# Mutating a nanobody against a Vibrionaceae Fido protein

The target is a Fido domain-containing protein from Vibrionaceae.

Target sequence: MITLSLDDVINIHDEILTTERGSQGYYGNDRLGGALGRIETNVLYGGMDDLFEVAALYIEAISKGHCFVDANKRTALTAASTFLELHDVTLKTEKNLAYVVESFVKNEINSNDLADILREMSIY

Starting nanobody, numbered sequentially rather than by an antibody scheme: QVQLVESGGGSVQAGGSLRLSCAASGSVSGISLMGWYRQAPGKQRELVAAIARYNIKAYADFVKGRFTISRDNAKNTVYLQMNSLKPEDTAVYYCKARLRSDVDSYEAVDYWGQGTQVTVSS

Predicted starting complex, target first:
Amino acid sequence: MITLSLDDVINIHDEILTTERGSQGYYGNDRLGGALGRIETNVLYGGMDDLFEVAALYIEAISKGHCFVDANKRTALTAASTFLELHDVTLKTEKNLAYVVESFVKNEINSNDLADILREMSIY
Amino acid sequence: QVQLVESGGGSVQAGGSLRLSCAASGSVSGISLMGWYRQAPGKQRELVAAIARYNIKAYADFVKGRFTISRDNAKNTVYLQMNSLKPEDTAVYYCKARLRSDVDSYEAVDYWGQGTQVTVSS
């Protein structure tokens, strides 16, 4: 299973802001890097092999970590979508996904719920 | 419709280098991912490297830093620089492009090139 690095996530964020306007900036703390490292460890050594559970963990790490000045939720969704594409899974681009990420950030759904929604919204 | 044309394959001695090219033509605006896969005789086709939107790159574990994928967006062309080639790299290398419909994301279609032979002799 291919995983996303900190540099990958920063590149996604920076590209989003060149096209969608927002305040640039990464706060530079180790929180995001640590969260991404735990995902990689769980994939390599923890027996985590469900693509949608991993995709949900990227959304959690990016959207709830407050790592960027702006565009945290858009970056989170785009990172999850990119991760799935690298594994030949296409996440549908319906506007409902933005709403789903918002509900997750508000703790109205949990990580398992998010993984299930991503699975239902995907084709392969 | 997208057409993919691979080039750059051939024969080389172990330790040598090759650069594969994959030029995409046709309705290329919907491409979300391009990548290289390989298939040796009697083996399953396997991912070598992929490049997604935002220049996100992925490599198979067996690459171990020997190969580099890159893209020239102006030419709609993806490259695979293969260095330190080994006899076990001998295979037919295929380019893939995945397209998503702008109108309906339920339809994702994969396009494949014809394949280009890479042969690495000891």

All structures and outcomes here are computed predictions, not measurements.

## Trial 1: A108E

Binder A108, in CDR3, rests against T90 in a target loop. Is A108E likely to hurt the interaction?

Prediction: Yes, it likely hurts. The variant has no reliable modelled placement on the target. Glutamate may be too long or too costly to strip of water at a site that suits a small nonpolar group. The starting design remains the running best.

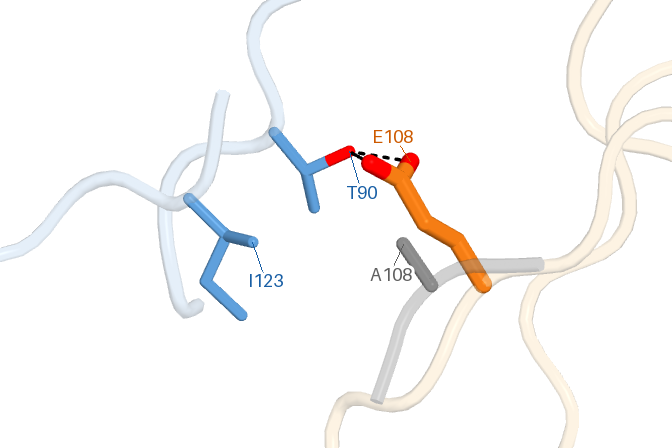
A108E near target T90 and I123, with the old side chain gray, the new one orange and target residues blue. Each close-up shows one of several predicted models, with close polar atoms joined by dashes; the text goes by what most predictions agree on, which may be fewer bonds.

## Trial 2: R100H

Binder R100, in CDR3, lies against target T90 and hydrogen-bonds to the backbone of target L91. If we introduce R100H, should we expect the binder to improve?

Prediction: No, expect no meaningful change. Histidine keeps the T90 contact but loses the hydrogen bond, while binder Y106 picks up target E94. Either the bond contributes little or the new contact offsets it. The mutation is not kept.

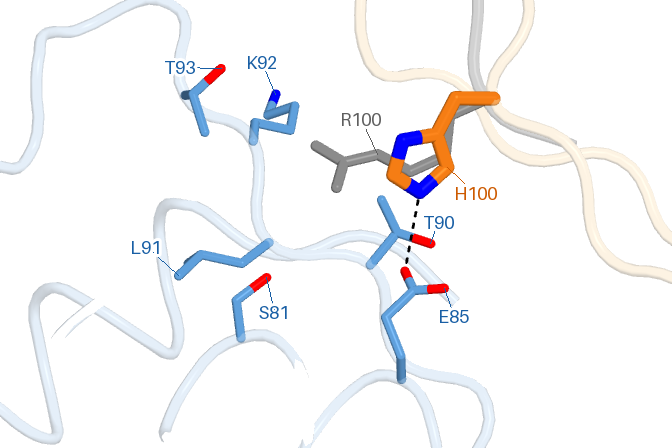
R100H beside target T90, L91, K92 and T93.

## Trial 3: A52Y/Y54M

In CDR2, binder A52 touches target L86, and binder Y54 lies across the target's helical residues I12, E15 and T78. How would A52Y/Y54M change engagement with the target?

Prediction: It weakens engagement, and the complex becomes uncertain. Tyrosine may crowd position 52, while methionine gives up the broad ring at 54. Their effects cannot be separated, and neither is kept.

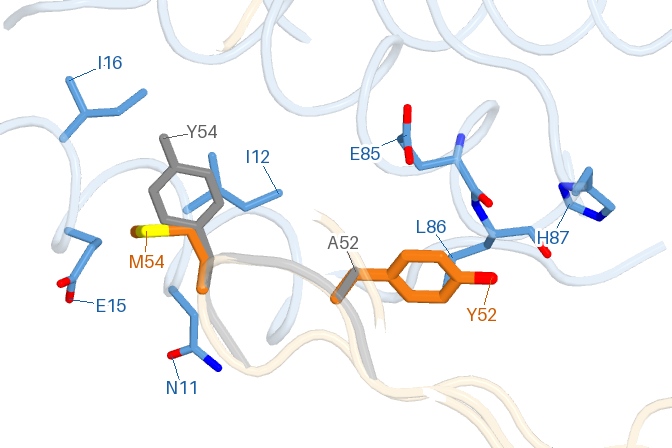
A52Y/Y54M laid onto the earlier design's pose, near target I12, E15 and L86.

## Trial 4: A58M/Y106K

Binder A58, in CDR2, touches target I2, and binder Y106, in CDR3, leans on target K92. Would A58M/Y106K be likely to harm the interaction?

Prediction: Yes, harm is likely, and no dependable binding arrangement emerges. Methionine may not fit beside I2, and lysine could be repelled by K92. Either might explain the decline. The starting design stays the running best.

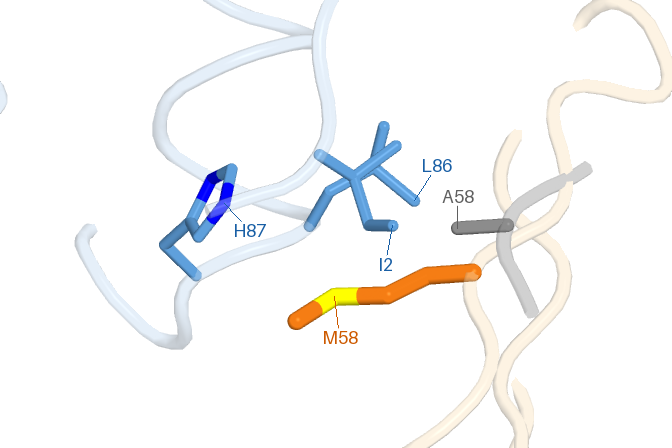
A58M near target I2, L86 and H87.

## Trial 5: I56V/Y106H

Binder I56, in CDR2, nestles among the target's helical residues D8, I12 and T82, while binder Y106 contacts target K92. Should we expect I56V/Y106H to improve the binder?

Prediction: Yes, improvement is expected. Valine keeps all those helix contacts with one carbon fewer, while histidine leaves K92 and only grazes target E94 and I123. The smaller side chains may fit more easily, but the contacts do not explain the gain. Both mutations enter the running best.

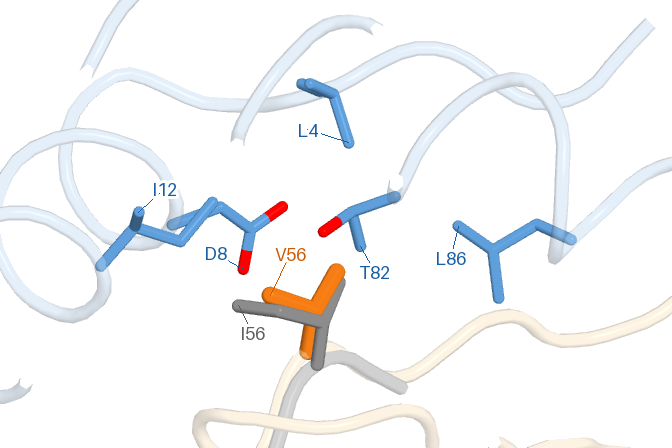
I56V among target D8, I12, T82 and L86.

## Trial 6: A50T/R98H/R100M

Binder A50, in CDR2, brushes target L86. In CDR3, R98 lies against target D88 and hydrogen-bonds to its backbone and to target T90, while R100 contacts target T90 and the L91 backbone. How would A50T/R98H/R100M change engagement?

Prediction: It weakens engagement greatly, leaving the nanobody's placement unresolved. Since R100 was replaceable in trial 2, losing R98's reach and positive charge beside D88 is a plausible cause, though this trial does not isolate it. All three mutations are dropped.

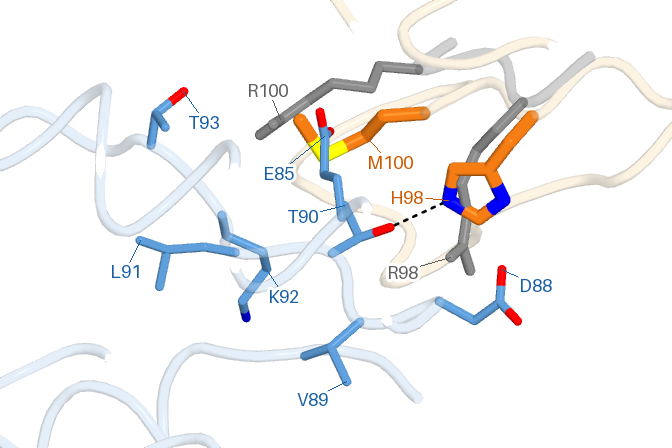
R98H/R100M along target D88, T90 and L91.

## Trial 7: R100Y

Binder R100 still contacts target T90 and hydrogen-bonds to the target's L91 backbone. Is R100Y likely to hurt the interaction?

Prediction: No, it should help. Tyrosine spreads over target T90, K92 and I123 and hydrogen-bonds to the backbone of target T93. A large ring with a polar tip seems to cover this loop better than arginine or the smaller histidine. R100Y joins the running best.

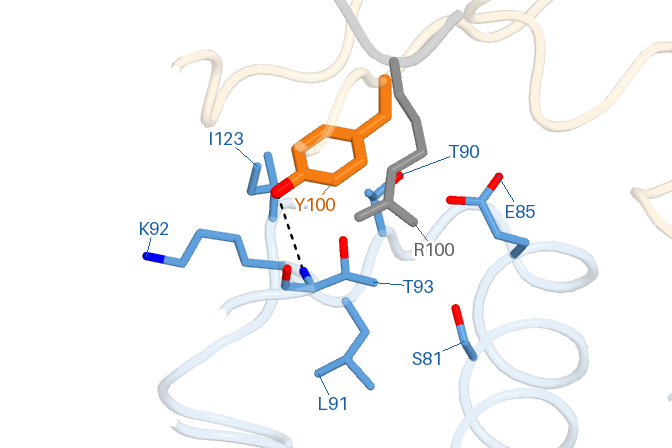
R100Y with target T90, K92, T93 and I123.

## Trial 8: S32T/L33D/Y54K

In CDR1, binder S32 hydrogen-bonds to target E85, and L33 rests on target E85 and L86. Binder Y54 covers target I12, E15, I16 and T78, and its backbone hydrogen-bonds to target N11. With S32T/L33D/Y54K, should we expect improvement?

Prediction: No, expect a steep decline, with no trustworthy model of the complex. Aspartate would put a negative charge beside E85, and lysine would replace a ring on a largely nonpolar patch. Both are plausible causes, and none of the mutations is kept.

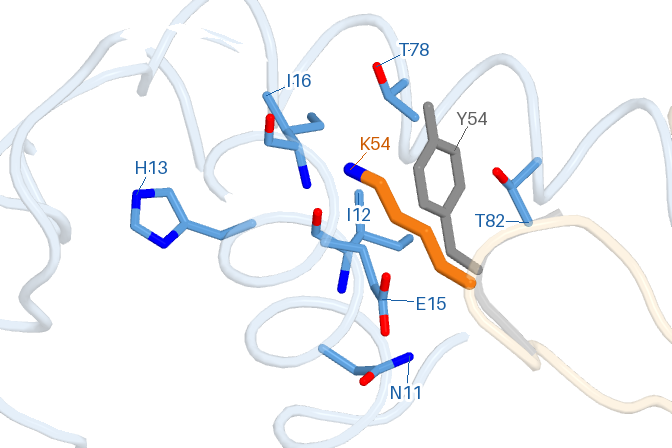
Y54K laid onto the earlier design's pose, near target N11, I12, E15, I16 and T78.

## Trial 9: R98Y/Y100H

Binder R98 lies against target D88 and hydrogen-bonds to target T90. Binder Y100 contacts target T90, K92, I123 and the T93 backbone. How would R98Y/Y100H change engagement?

Prediction: It weakens engagement sharply, and the binding arrangement becomes doubtful. Histidine at 100 was tolerated earlier, although it probably forfeits tyrosine's advantage. That casts suspicion on the loss of R98, as in trial 6, without proving it responsible. The running best is unchanged.

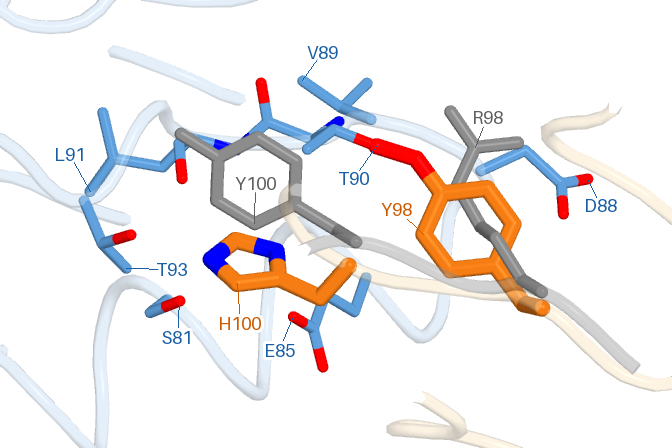
R98Y/Y100H near target D88, T90, L91 and T93.

## Trial 10: A52V/Y100Q

Binder A52 now only skims target T82 and L86, while binder Y100 spans target T90, K92, T93 and I123. Is A52V/Y100Q likely to damage the interaction?

Prediction: Yes, and severely. Valine makes fuller contact with target T82, E85 and L86, but glutamine retains only T90. Binder L33 also loses target L86, and the hydrogen bonds from binder Y37 to target D88 and binder Y54 to target N11 disappear. Valine may wedge the surfaces apart, or the missing ring may loosen them. Neither mutation is kept.

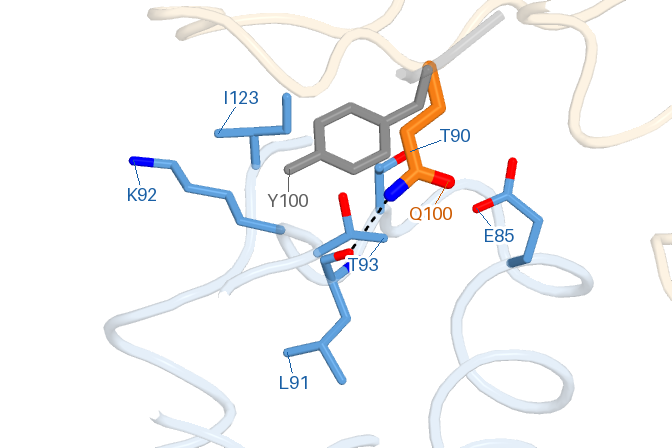
Y100Q near target T90, K92, T93 and I123.

## Trial 11: A58G

The methyl group of binder A58 sits against target I2. If we introduce A58G, should we expect the binder to improve?

Prediction: Yes, improvement is expected. Glycine only brushes target I2 and L86, while binder S32 settles against target E85. Removing the methyl group may relieve crowding or give the backbone useful freedom. A58G is carried into the running best.

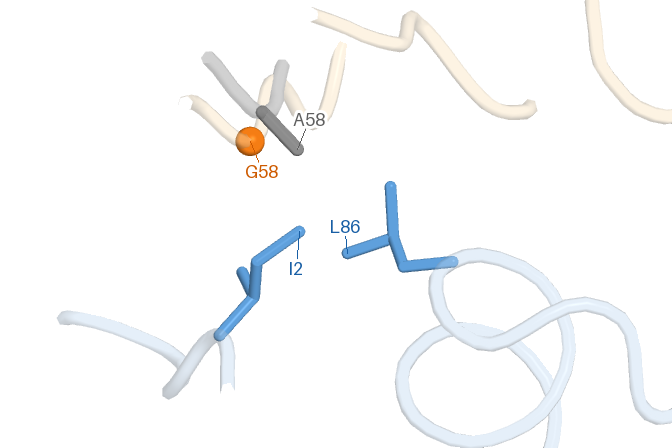
A58G beside target I2 and L86.

## Trial 12: G58S

Binder G58 makes only glancing contact with target I2 and L86. How would G58S change engagement?

Prediction: It weakens engagement by a large margin. Serine restores contact with I2, so more contact here is not necessarily useful. The site appears to offer little room, and a hydroxyl among nonpolar neighbors may add a further cost. Glycine stays.

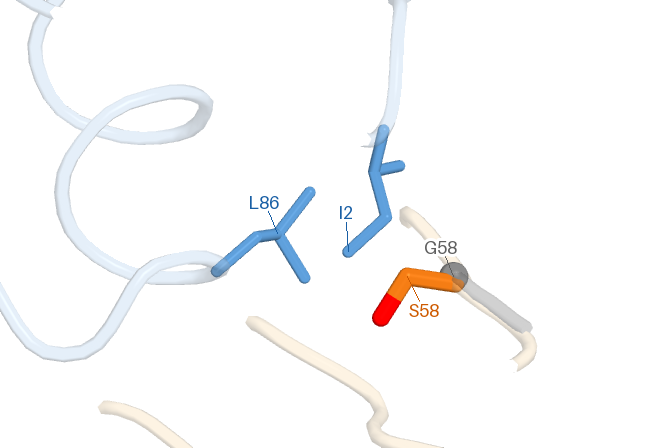
G58S beside target I2 and L86.

## Trial 13: A50K

Binder A50 only just reaches target L86. Is A50K likely to hurt the interaction?

Prediction: No, the interaction probably stays about the same. Lysine lies along L86, hydrogen-bonds to its backbone and forms a salt bridge with target D88. However, the binder's framework residue Y37 loses its hydrogen bond to D88. That exchange, plus the cost of burying a charge, may cancel the benefit. The running best keeps alanine.

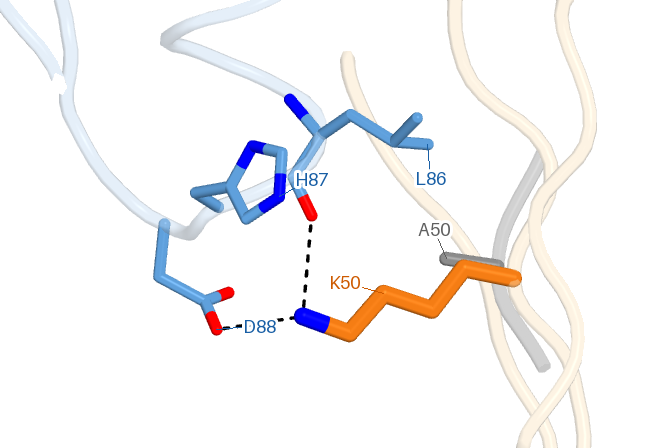
A50K near target L86, H87 and D88.

## Trial 14: S32T/G58A/H106Y

Binder S32 touches and hydrogen-bonds to target E85. Binder G58 grazes target I2 and L86, and binder H106 grazes target T93 and I123. Should we expect S32T/G58A/H106Y to improve the binder?

Prediction: No, expect a decline. Threonine keeps the hydrogen bond, and A58 and Y106 regain their contacts with I2 and K92. But binder A52 loses target L86, binder Y100 loses its bond to T93, and binder D110 approaches the like-charged target D88. Undoing A58G probably contributes, given trial 11. The set is discarded.

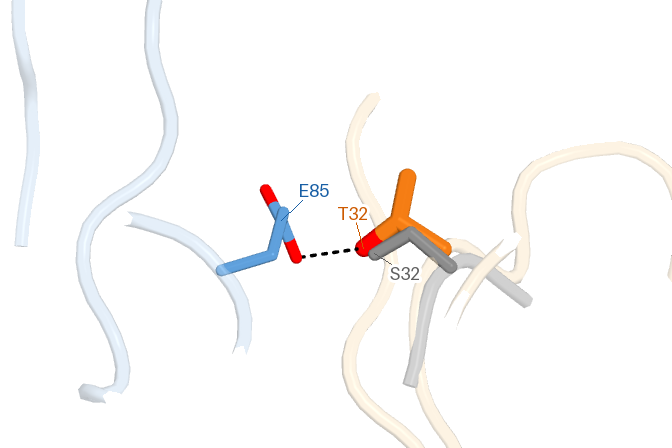
S32T next to target E85.

## Trial 15: S32T/A50K/A108V

Binder S32 hydrogen-bonds to target E85, binder A50 skims target L86, and binder A108 now rests against target I123. How would S32T/A50K/A108V change engagement?

Prediction: It strengthens engagement. Valine touches both target T90 and I123, lysine repeats its contacts with target L86 and D88, and threonine all but lets go of E85. Binder R53 gains a salt bridge to E85, and binder H106 reaches target K92. The binder loses its L33 contact with E85, its Y37 bond to D88 and its R98 bond to T90.

A50K alone made little difference, so the gain probably depends on another mutation or on the combination. Valine's fuller nonpolar contact is one candidate. All three enter the running best.

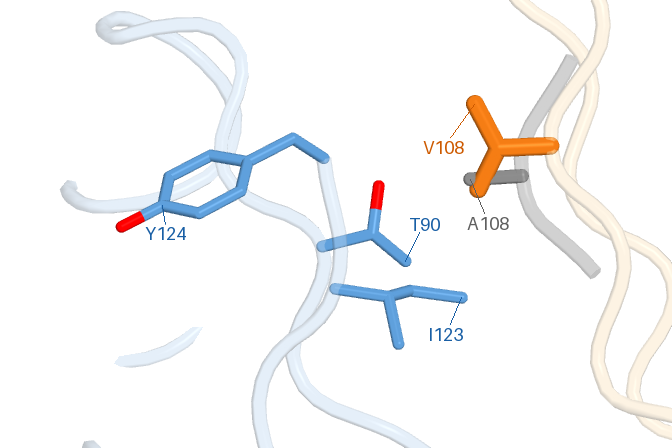
A108V near target T90, I123 and Y124.

## Trial 16: K50A/Y54F/K57T

Binder K50 engages target L86 and D88. Binder Y54 covers target I12, E15 and T78, with its backbone bonded to target N11. Binder K57, also in CDR2, brushes target I2 and L86. Is K50A/Y54F/K57T likely to hurt the interaction?

Prediction: Yes, it likely hurts. Alanine gives up the salt bridge and hydrogen bond, phenylalanine keeps the ring contacts but lacks the N11 bond, and threonine remains peripheral. Binder Y37 and R98 recover their bonds to target D88 and T90, while binder Y100 loses target K92 and shifts its hydrogen bond from target T93 to L91. The losses apparently outweigh the gains, though no single mutation can be blamed. None is kept.

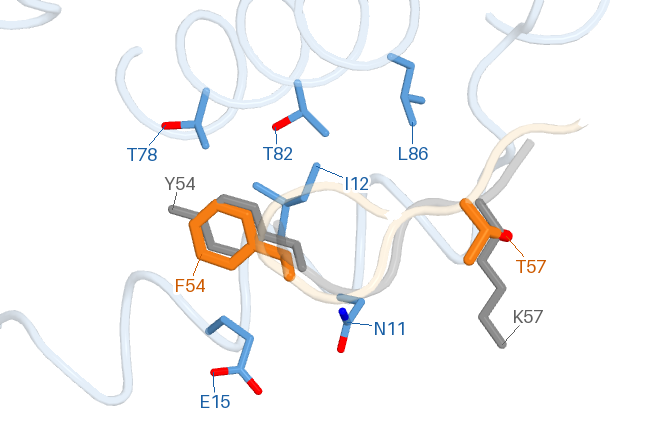
Y54F/K57T near target N11, I12, E15, T78 and L86.

## The overall best design

The best design comes from trial 15 and carries S32T/A50K/I56V/A58G/R100Y/Y106H/A108V. It is predicted to be far better than the start, with moderate confidence in its modelled interface.

Final sequence: QVQLVESGGGSVQAGGSLRLSCAASGSVSGITLMGWYRQAPGKQRELVAKIARYNVKGYADFVKGRFTISRDNAKNTVYLQMNSLKPEDTAVYYCKARLYSDVDSHEVVDYWGQGTQVTVSS

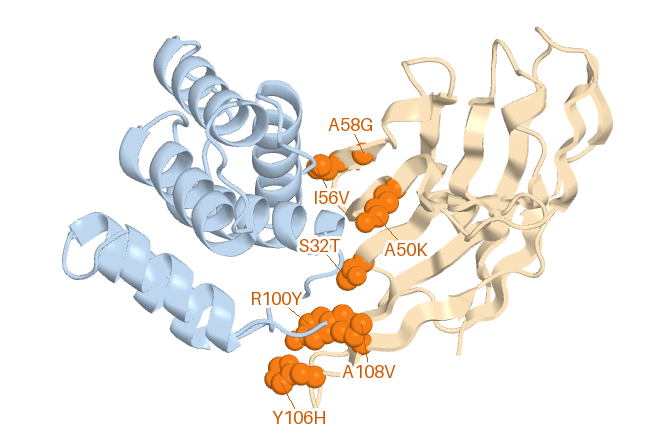
The whole final complex, with the target pale blue, the binder pale orange and side chains that differ from the start as orange spheres.

## What the predictions favor

On the target's helices, the predictions favor mostly nonpolar contact: binder Y54 over I12, E15 and T78, a compact V56 among D8, I12, T82 and L86, and L33 and A52 against L86. Beside target I2, binder position 58 does best as glycine.

The target's acidic residues take positive partners in the best model, with binder R53 at E85 and binder K50, K96 and R98 around D88. An added salt bridge is no guarantee of improvement, as A50K shows.

Along the target loop from T90 to T93 and nearby I123, the clearest preference is tyrosine at binder position 100, supplying both a broad ring and a hydrogen bond. A small nonpolar residue appears to suit binder position 108.

The predictions argue against serine at binder position 58 and glutamate at 108. On weaker evidence, from combined mutations only, they also discourage enlarging binder A52, removing the ring at 54, replacing R98, or placing like charges beside target E85, D88 and K92.